Q: The target is an RNA-binding protein, or possibly one domain of it, and the binder is an antibody Fv.

Target sequence: MRDVPIRDEVIRLGQLLKYSGLVDSGTEAKHVLTEGLVQVNGEPESRRGRQLRAGDVVALKGDDEPVRITPCPT

Starting binder: VH: QVQLVQSGAEVKKPGASVKVSCKASGYSFINSIIHWVRQAPGQGLEWMGYILVYKDTAKYNEKFRGKATMTSDTSASTAYMELSSLRSDDTAVYYCARISATYSGLHYWGQGTTVTVSS VL: DIVMTQSPSTLSASVGDRVTITCKASQDVDDYLAWYQQKPGKAPKLLISDATSLVSGVPSRFSGSGSGTEFTLTISSLQPDDFATYFCQQYLSLPFTFGQGTKLEIK

Co-folded model of the target and the binder:
């Protein structure tokens, strides 16, 4: 599990995928979401705009290192 | 507070190499994707590639494959780009940049490093 | 590679003018499009992300519109600080590509 700190209260799922490096382009982000390859807290999620907060866990099918969103130290 | 500070200007002869550094502060470096963008004098911007720090993996624009090597040093919070076999048309300003948690465009930029290659 | 073509290449305008800059993509880039401002000797500054999202701290006179293959950056009332070069960039597909730039000059 890899921690990804954010300074804002929320990050959108599509941005989290790019920001964390789980995907490297808009094409890849669109592909993984459309194909149902993304889970949020163990449940499938396809909405690019899904809001995520500290404590949320994102997993990509075929990637064995889930990402956990953490608060950024002030 | 997110800052990218690049190494100073370089003057090189053709055939030499140069390594540009990009030191990051104000955010988690391990979770960074550091992009490299060049701008030849009087020209537009060209995306060169990026380094995915946590995987220690780079992806390149094919135009720069074999020319550029992108690496990072997590203990120093620094990304590097090495240019090999320099030619006069490698003269440019080289920028490092990254996205933010909010914006997918390149939000944070280094100040640029001028590399001049002259015979 | 997706080619990004800006028009016009150079634009002369006066303070107070409404200006528009167009960016055309050779392929559909959805909304994966950013606009940057660059002044001589300085790094580019992100103005618009995802075609329409104004970046925090950028004046509200800047706006972006479009999706797919055709995009517009608009400055509703030009200020002296706005004379610069503007670039669009797509980030849908690798390699990421910039438009050739539009130089906005004082008339």
């Amino acid at each position: 599990m890899r921690d990804v700190p954010i300074r804002d209260e929320v990050i959108r799922l599509g941005q989290l995928l790019k920001y964390s490096g789980l995907v490297d382009s808009g094409t890849e982000a669109k592909h993984v979401l459309t194909e149902g390859l993304v889970q949020v807290n163990g449940e499938p999620e396809s909405r690019r705009g899904r809001q995520l907060r500290a404590g949320d866990v994102v997993a990509l099918k075929g990637d064995d290192e889930p990402v956990r969103i953490t608060p950024c130290p002030t | 507070q997110v800052q990218l500070v690049q190494s100073g200007a370089e003057v090189k002869k053709p055939g030499a190499s140069v390594k540009v550094s990009c030191k990051a502060s104000g955010y988690s470096f391990i979770n960074s994707i550091i992009h490299w963008v060049r701008q030849a004098p009087g020209q537009g911007l060209e995306w060169m590639g990026y380094i995915l720090v946590y995987k220690d993996t780079a992806k390149y624009n094919e135009k720069f494959r074999g020319k550029a090597t992108m690496t990072s040093d997590t203990s120093a919070s620094t990304a590097y780009m090495e240019l090999s076999s320099l030619r006069s048309d490698d003269t440019a300003v080289y920028y490092c940049a990254r996205i933010s948690a909010t914006y997918s465009g390149l939000h944070y930029w280094g100040q640029g490093t001028t590399v001049t290659v002259s015979s | 590679d997706i080619v990004m073509t800006q028009s016009p290449s150079t634009l002369s305008a006066s303070v107070g003018d409404r200006v528009t800059i167009t960016c055309k993509a050779s392929q559909d880039v959805d909304d994966y499009l950013a606009w940057y401002q660059q002044k001589p000797g300085k790094a580019p500054k992100l103005l618009i992300s995802d075609a329409t999202s104004l970046v925090s701290g950028v004046p509200s006179r800047f706006s972006g519109s479009g999706s797919g293959t055709e995009f517009t950056l608009t400055i509703s009332s030009l200020q002296p600080d706005d004379f610069a070069t503007y670039f669009c960039q797509q980030y849908l597909s690798l390699p990421f590509t910039f438009g050739q730039g539009t130089k906005l000059e004082i008339k």

Where do they meet?

A: The structures and binding effects are all computational predictions, with no experimental measurements behind them. Numbering is sequential along each chain and follows no antibody scheme.

In the starting model, CDR-H3 lies against the target's helical residues Q15, K18 and Y19 and reaches loop residue D8. CDR-H1 follows the target's N-terminal strand, while CDR-H2 meets target R2, G21 and D24. CDR-L3 hydrogen-bonds to the backbone of target G26 and T27 at the start of a helix. Nearby, light-chain D30 and D31 form salt bridges with target K30 and R48, respectively.

Q: Each candidate is made from the running best and compared with it. How does heavy-chain K59Y with light-chain D30Q fare?

A: Predicted affinity is lower. Heavy-chain K59 in CDR-H2 pairs with target D24, as light-chain D30 in CDR-L1 does with target K30. The candidate has no reliable modelled pose. Neutral replacements presumably forfeit both salt bridges, but their separate costs are unknown.

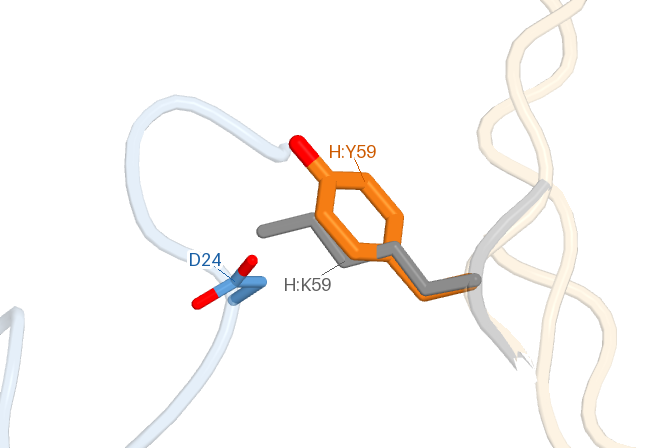
Heavy-chain K59Y is shown beside target D24, with the old side chain gray, the new one orange and the target blue. The close-ups each come from a single predicted structure, whose polar contacts are dashed; a bond that most other predictions lack is treated as absent in the text.

Q: What about heavy-chain I99E, in CDR-H3?

A: It ranks lower. Isoleucine rests against target K18 and Y19, and the glutamate variant cannot be placed with confidence. Although glutamate might seem a natural partner for lysine, this spot probably needs nonpolar contact with the lysine's hydrocarbon stem and the tyrosine ring.

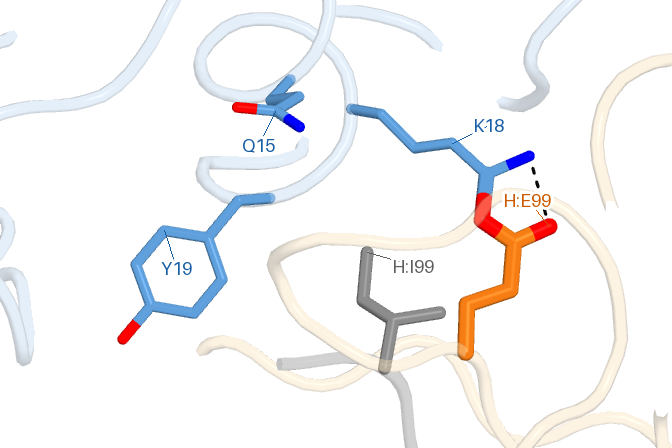
Heavy-chain I99E is shown with target Q15, K18 and Y19.

Q: And heavy-chain S100M, next door?

A: The calculation disfavors it. Serine hydrogen-bonds to target Q15 through its backbone, which methionine could also do in principle. The new pose is too uncertain to read, but a longer, hydrophobic side chain may disturb the way the loop sits.

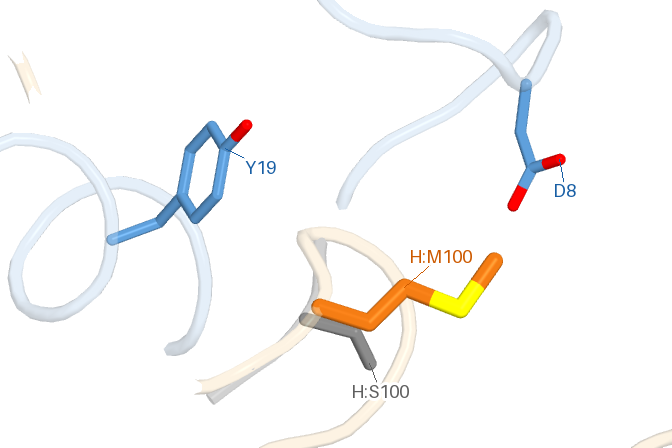
Heavy-chain S100M appears with target D8 and Y19.

Q: What does light-chain L92Y do in CDR-L3?

A: Predicted affinity is higher, and this becomes the running best. Tyrosine keeps leucine's backbone hydrogen bonds to target G26 and T27 and extends the packing from G26 to T27, although light-chain S93 loses its bond to that threonine. A broad, flat ring may fit the start of this helix better.

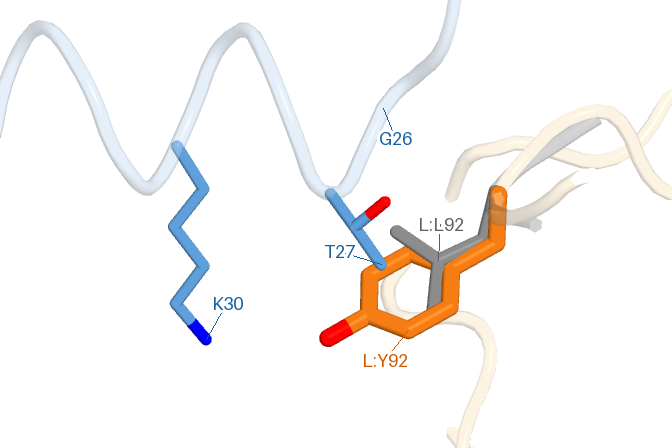
Light-chain L92Y is drawn with target G26, T27 and K30.

Q: How about heavy-chain Y54W and A101Q together?

A: The pair ranks higher, and both are carried forward. In CDR-H2, tryptophan gives up tyrosine's hydrogen bond to target R2 but lies across R2, S20 and G21. In CDR-H3, alanine touches only target Y19, whereas glutamine also reaches I6 and R7 and hydrogen-bonds to the backbone of R7 and D8. Both larger side chains plausibly fill available space, and neither can take the credit alone.

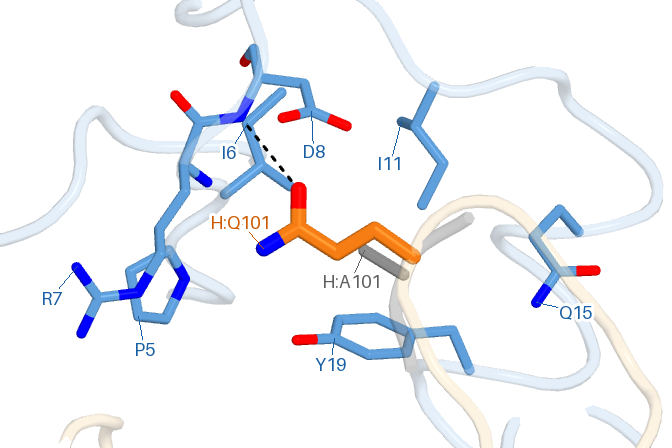
Heavy-chain A101Q is shown among target residues including I6, R7, D8 and Y19.

Q: What happens with heavy-chain W54Y plus light-chain Y32F?

A: The ranking is about the same, so neither is kept. Heavy-chain Y54 regains the hydrogen bond to target R2 but lacks tryptophan's packing against S20 and G21. Light-chain F32, in CDR-L1, stays against target G26 and adds R48. The effects could be small, or they could cancel.

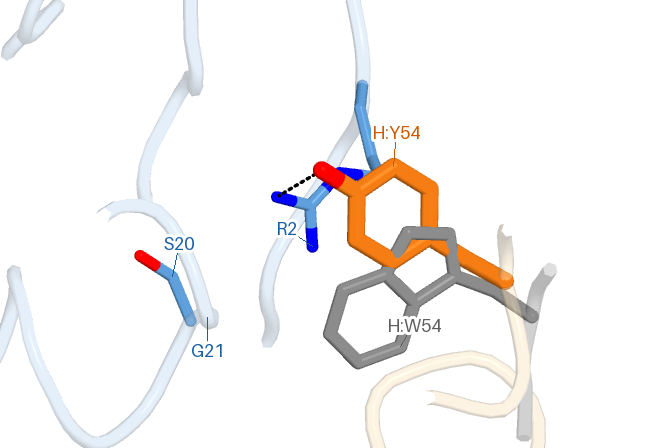
Heavy-chain W54Y appears with target R2, S20 and G21.

Q: Where does heavy-chain S100D land?

A: Predicted affinity is essentially unchanged, and serine stays. Aspartate preserves the backbone bond to target Q15 and adds a salt bridge to target R7. The cost of drawing the charges away from water may offset their attraction.

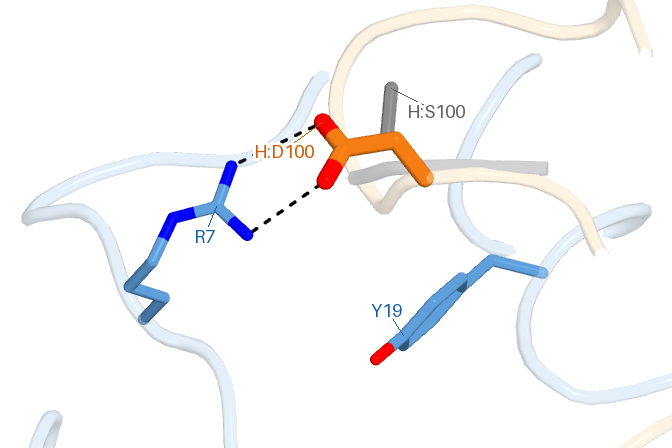
Heavy-chain S100D is drawn with target R7 and Y19.

Q: And light-chain L94K with F96N, both in CDR-L3?

A: This candidate is disfavored by the calculation. Lysine retains leucine's contact with target D24 and adds a salt bridge, but asparagine makes no lasting contact where phenylalanine lies against target S25. Losing the ring may outweigh the new charge pair, though the substitutions are not assessed separately.

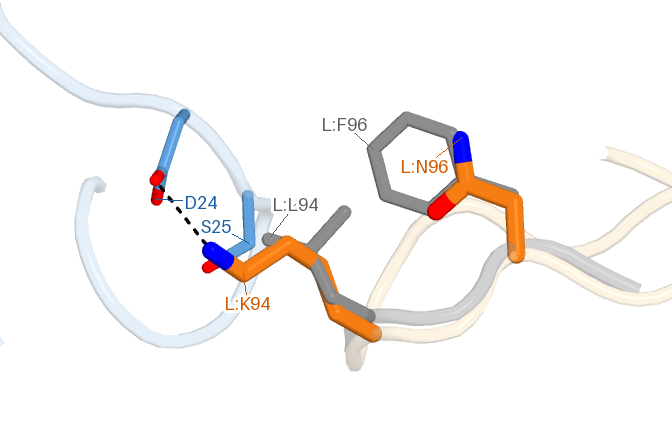
Light-chain L94K and F96N are shown with target D24 and S25.

Q: What comes of heavy-chain T102I, in CDR-H3?

A: It ranks about level and is not adopted. Threonine hydrogen-bonds to target D8, while isoleucine only grazes D8 and Q15. That suggests the hydrogen bond contributes little overall.

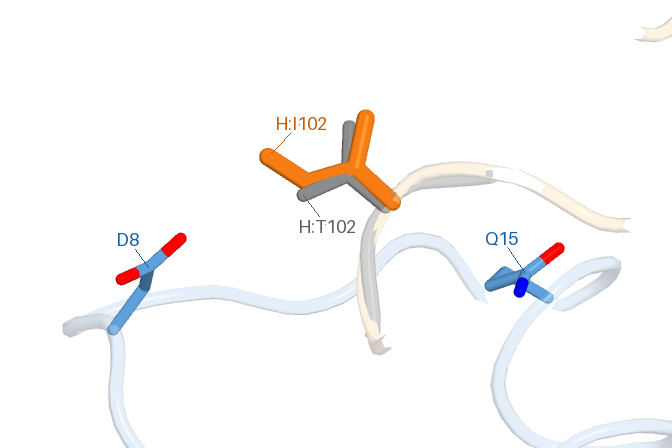
Heavy-chain T102I appears with target D8 and Q15.

Q: How does heavy-chain Q101D compare?

A: The calculation has no clear preference, so glutamine remains. Aspartate keeps the bonds to the backbone of target R7 and D8 and adds packing against D8 and I11. It also brings a negative charge close to that of target D8, which may cancel any gain.

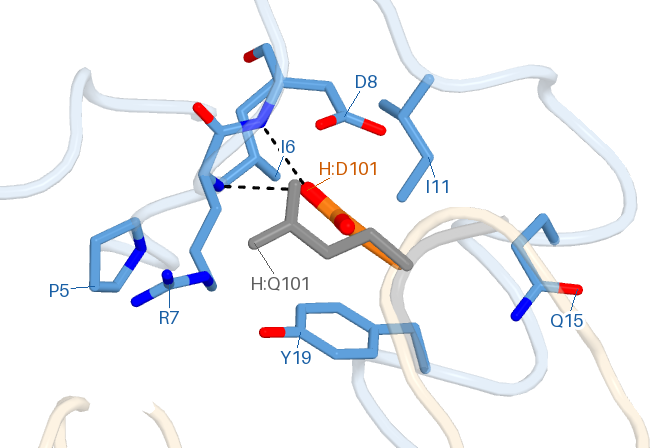
Heavy-chain Q101D is shown among target residues including R7, D8, I11 and Y19.

Q: What is the effect of light-chain Y92L?

A: Predicted affinity is far lower, and tyrosine stays. Leucine still touches target G26 and T27 and keeps the backbone pairing, even adding hydrogen bonds from its backbone to target S25 and T27. These contacts do not explain so large a drop.

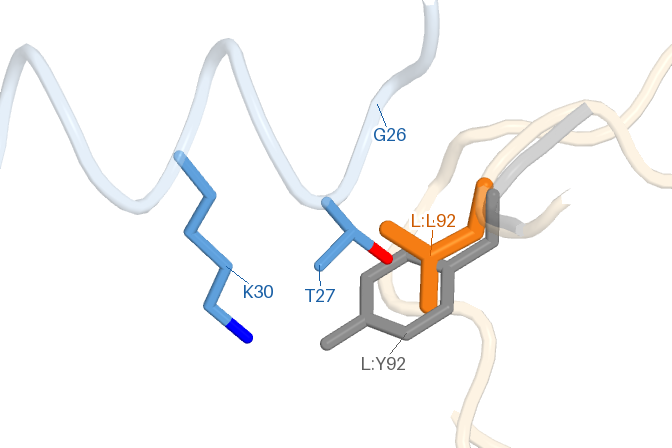
Light-chain Y92L is drawn with target G26, T27 and K30.

Q: And heavy-chain Y27V, in CDR-H1?

A: Its rank is much the same, leaving the running best in place. Tyrosine hydrogen-bonds to the backbone of target P5 and leans on R7, which valine merely brushes. Heavy-chain S28 gains contact with target P5, perhaps making up the difference.

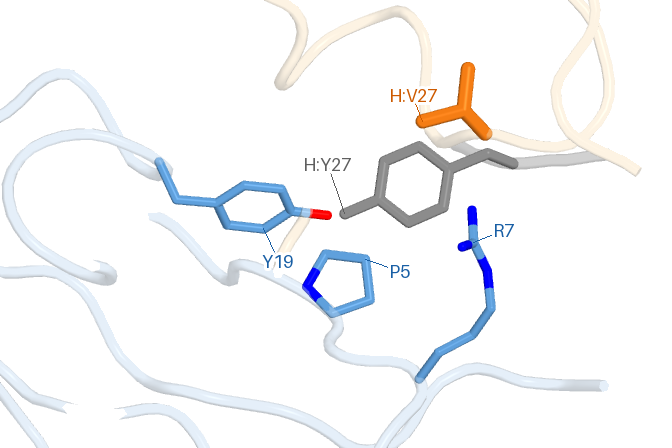
Heavy-chain Y27V appears with target P5, R7 and Y19.

Q: What about heavy-chain T102K with light-chain Y32F?

A: The calculation favors the pair, and both enter the running best. Lysine loses threonine's bond to target D8 and only skims Q15. Phenylalanine keeps tyrosine's contact with target G26 and adds R48, while light-chain Y92 stops packing against that glycine. The contacts offer no clear cause, and since light-chain Y32F also belongs to an earlier pair that ranks level, the credit remains unassigned.

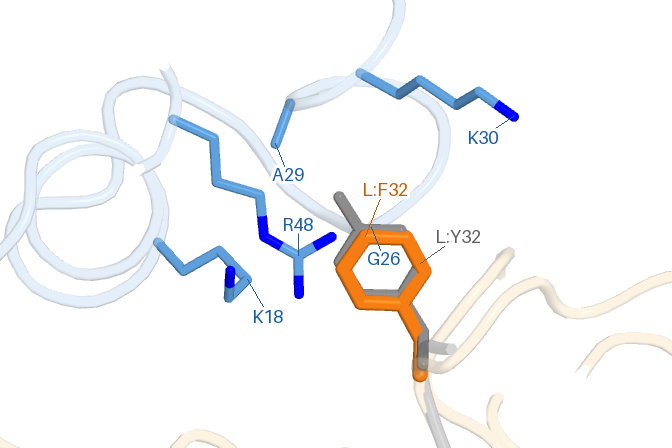
Light-chain Y32F is shown with target K18, G26, A29, K30 and R48.

Q: How do heavy-chain N31Y and S100W fare together?

A: They rank far lower. Heavy-chain N31 in CDR-H1 hydrogen-bonds to target R2 and the backbone of D3, and the backbone of heavy-chain S100 bonds to target Q15. No trustworthy pose emerges for the candidate. Bulky rings may crowd these polar contacts, and either substitution or both could be responsible.

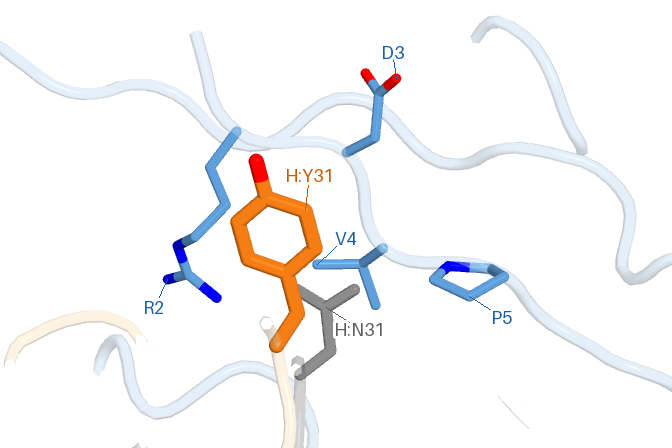
Heavy-chain N31Y is drawn with target R2, D3, V4 and P5.

Q: And heavy-chain N31K with W54H?

A: Predicted affinity is lower, so neither is kept. Lysine lies against target D3 and P5 without asparagine's hydrogen bonds. Histidine touches and hydrogen-bonds to target R2 but lacks tryptophan's reach to S20 and G21. Contacts shift elsewhere too, and a new salt bridge from heavy-chain K102 to target D8 apparently fails to cover the losses.

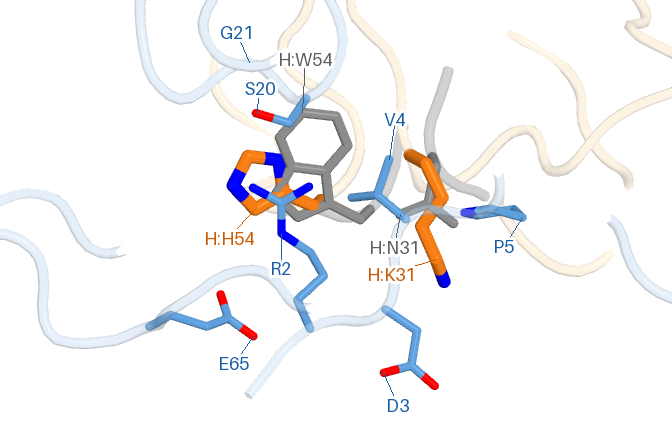
Heavy-chain N31K and W54H appear among target residues including R2, D3, P5, S20 and G21.

Q: What does light-chain Y92L do in the present running best?

A: It is disfavored by the calculation. The backbone pairing with target G26 and T27 survives, and leucine touches both, but the bond to target S25 goes. Light-chain F32 shifts from target R48 to K30, and heavy-chain Y50 loses its bond to target D24. The cost may therefore be spread across the interface.

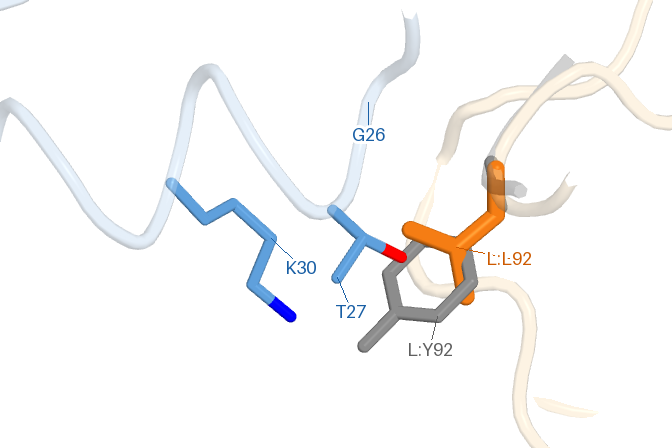
Light-chain Y92L is shown beside target G26, T27 and K30.

Q: How about light-chain F32Q?

A: It ranks higher and becomes the running best. Glutamine gives up phenylalanine's contact with target R48, stays against G26 and gains a hydrogen bond to K18. Light-chain Y92 also recovers its packing against target G26. The amide oxygen can accept a bond from lysine, a likely advantage over the nonpolar ring.

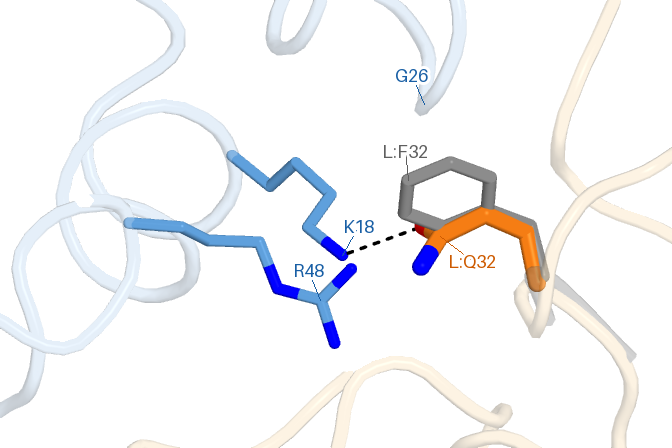
Light-chain F32Q is drawn with target K18, G26 and R48.

Q: With that glutamine in place, how does light-chain Y92L compare?

A: Predicted affinity is lower, and tyrosine is retained. Leucine preserves the backbone bonds but loses packing against target T27. Despite new hydrogen bonds nearby, light-chain Q32 no longer rests on target G26, nor heavy-chain S104 on target K18. The aromatic ring may help its surroundings fit, although no single contact explains its advantage in every comparison.

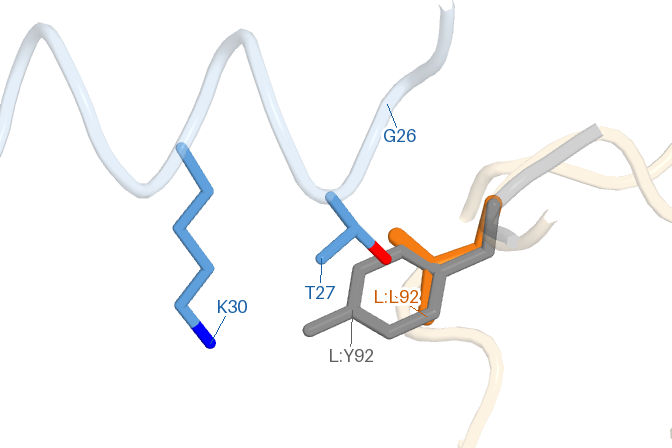
Light-chain Y92L appears with target G26, T27 and K30.

Q: Which candidate is best overall?

A: It is the one carrying heavy-chain Y54W, A101Q and T102K with light-chain Y32Q and L92Y, relative to the start. It ranks far higher than the starting binder, and its interface is predicted with confidence.

Its sequence is: VH: QVQLVQSGAEVKKPGASVKVSCKASGYSFINSIIHWVRQAPGQGLEWMGYILVWKDTAKYNEKFRGKATMTSDTSASTAYMELSSLRSDDTAVYYCARISQKYSGLHYWGQGTTVTVSS VL: DIVMTQSPSTLSASVGDRVTITCKASQDVDDQLAWYQQKPGKAPKLLISDATSLVSGVPSRFSGSGSGTEFTLTISSLQPDDFATYFCQQYYSLPFTFGQGTKLEIK

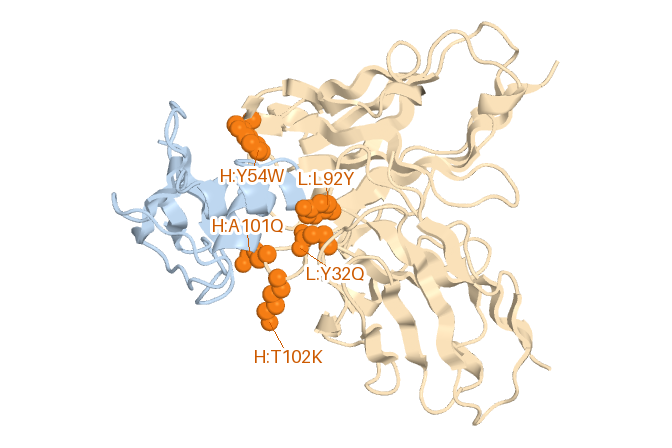
The whole final complex shows the target in pale blue and the binder in pale orange, with side chains that differ from the start as orange spheres.

Q: What does this target want from a binder?

A: Around target S25, G26 and T27, the predictions favor backbone hydrogen bonds from light-chain Y91 and Y92, with tyrosine consistently preferred to leucine at position 92. Around target Q15, K18 and Y19, they favor nonpolar packing from heavy-chain I99 alongside polar partners: light-chain Q32, heavy-chain S104 and the CDR-H3 backbone.

Toward the target's N-terminus, the favored combination is a broad aromatic at heavy-chain 54 and a side chain at heavy-chain 101 that can bond to the target backbone, either glutamine or aspartate. Paired substitutions also suggest keeping the amide of heavy-chain N31, the ring of light-chain F96, and the charges of heavy-chain K59 and light-chain D30. Heavy-chain positions 27 and 102 appear more tolerant.

The predictions argue against glutamate at heavy-chain 99 and large hydrophobic residues at heavy-chain 100. An added salt bridge does not by itself guarantee higher predicted affinity, so it is a weak reason to give up existing packing or hydrogen bonds.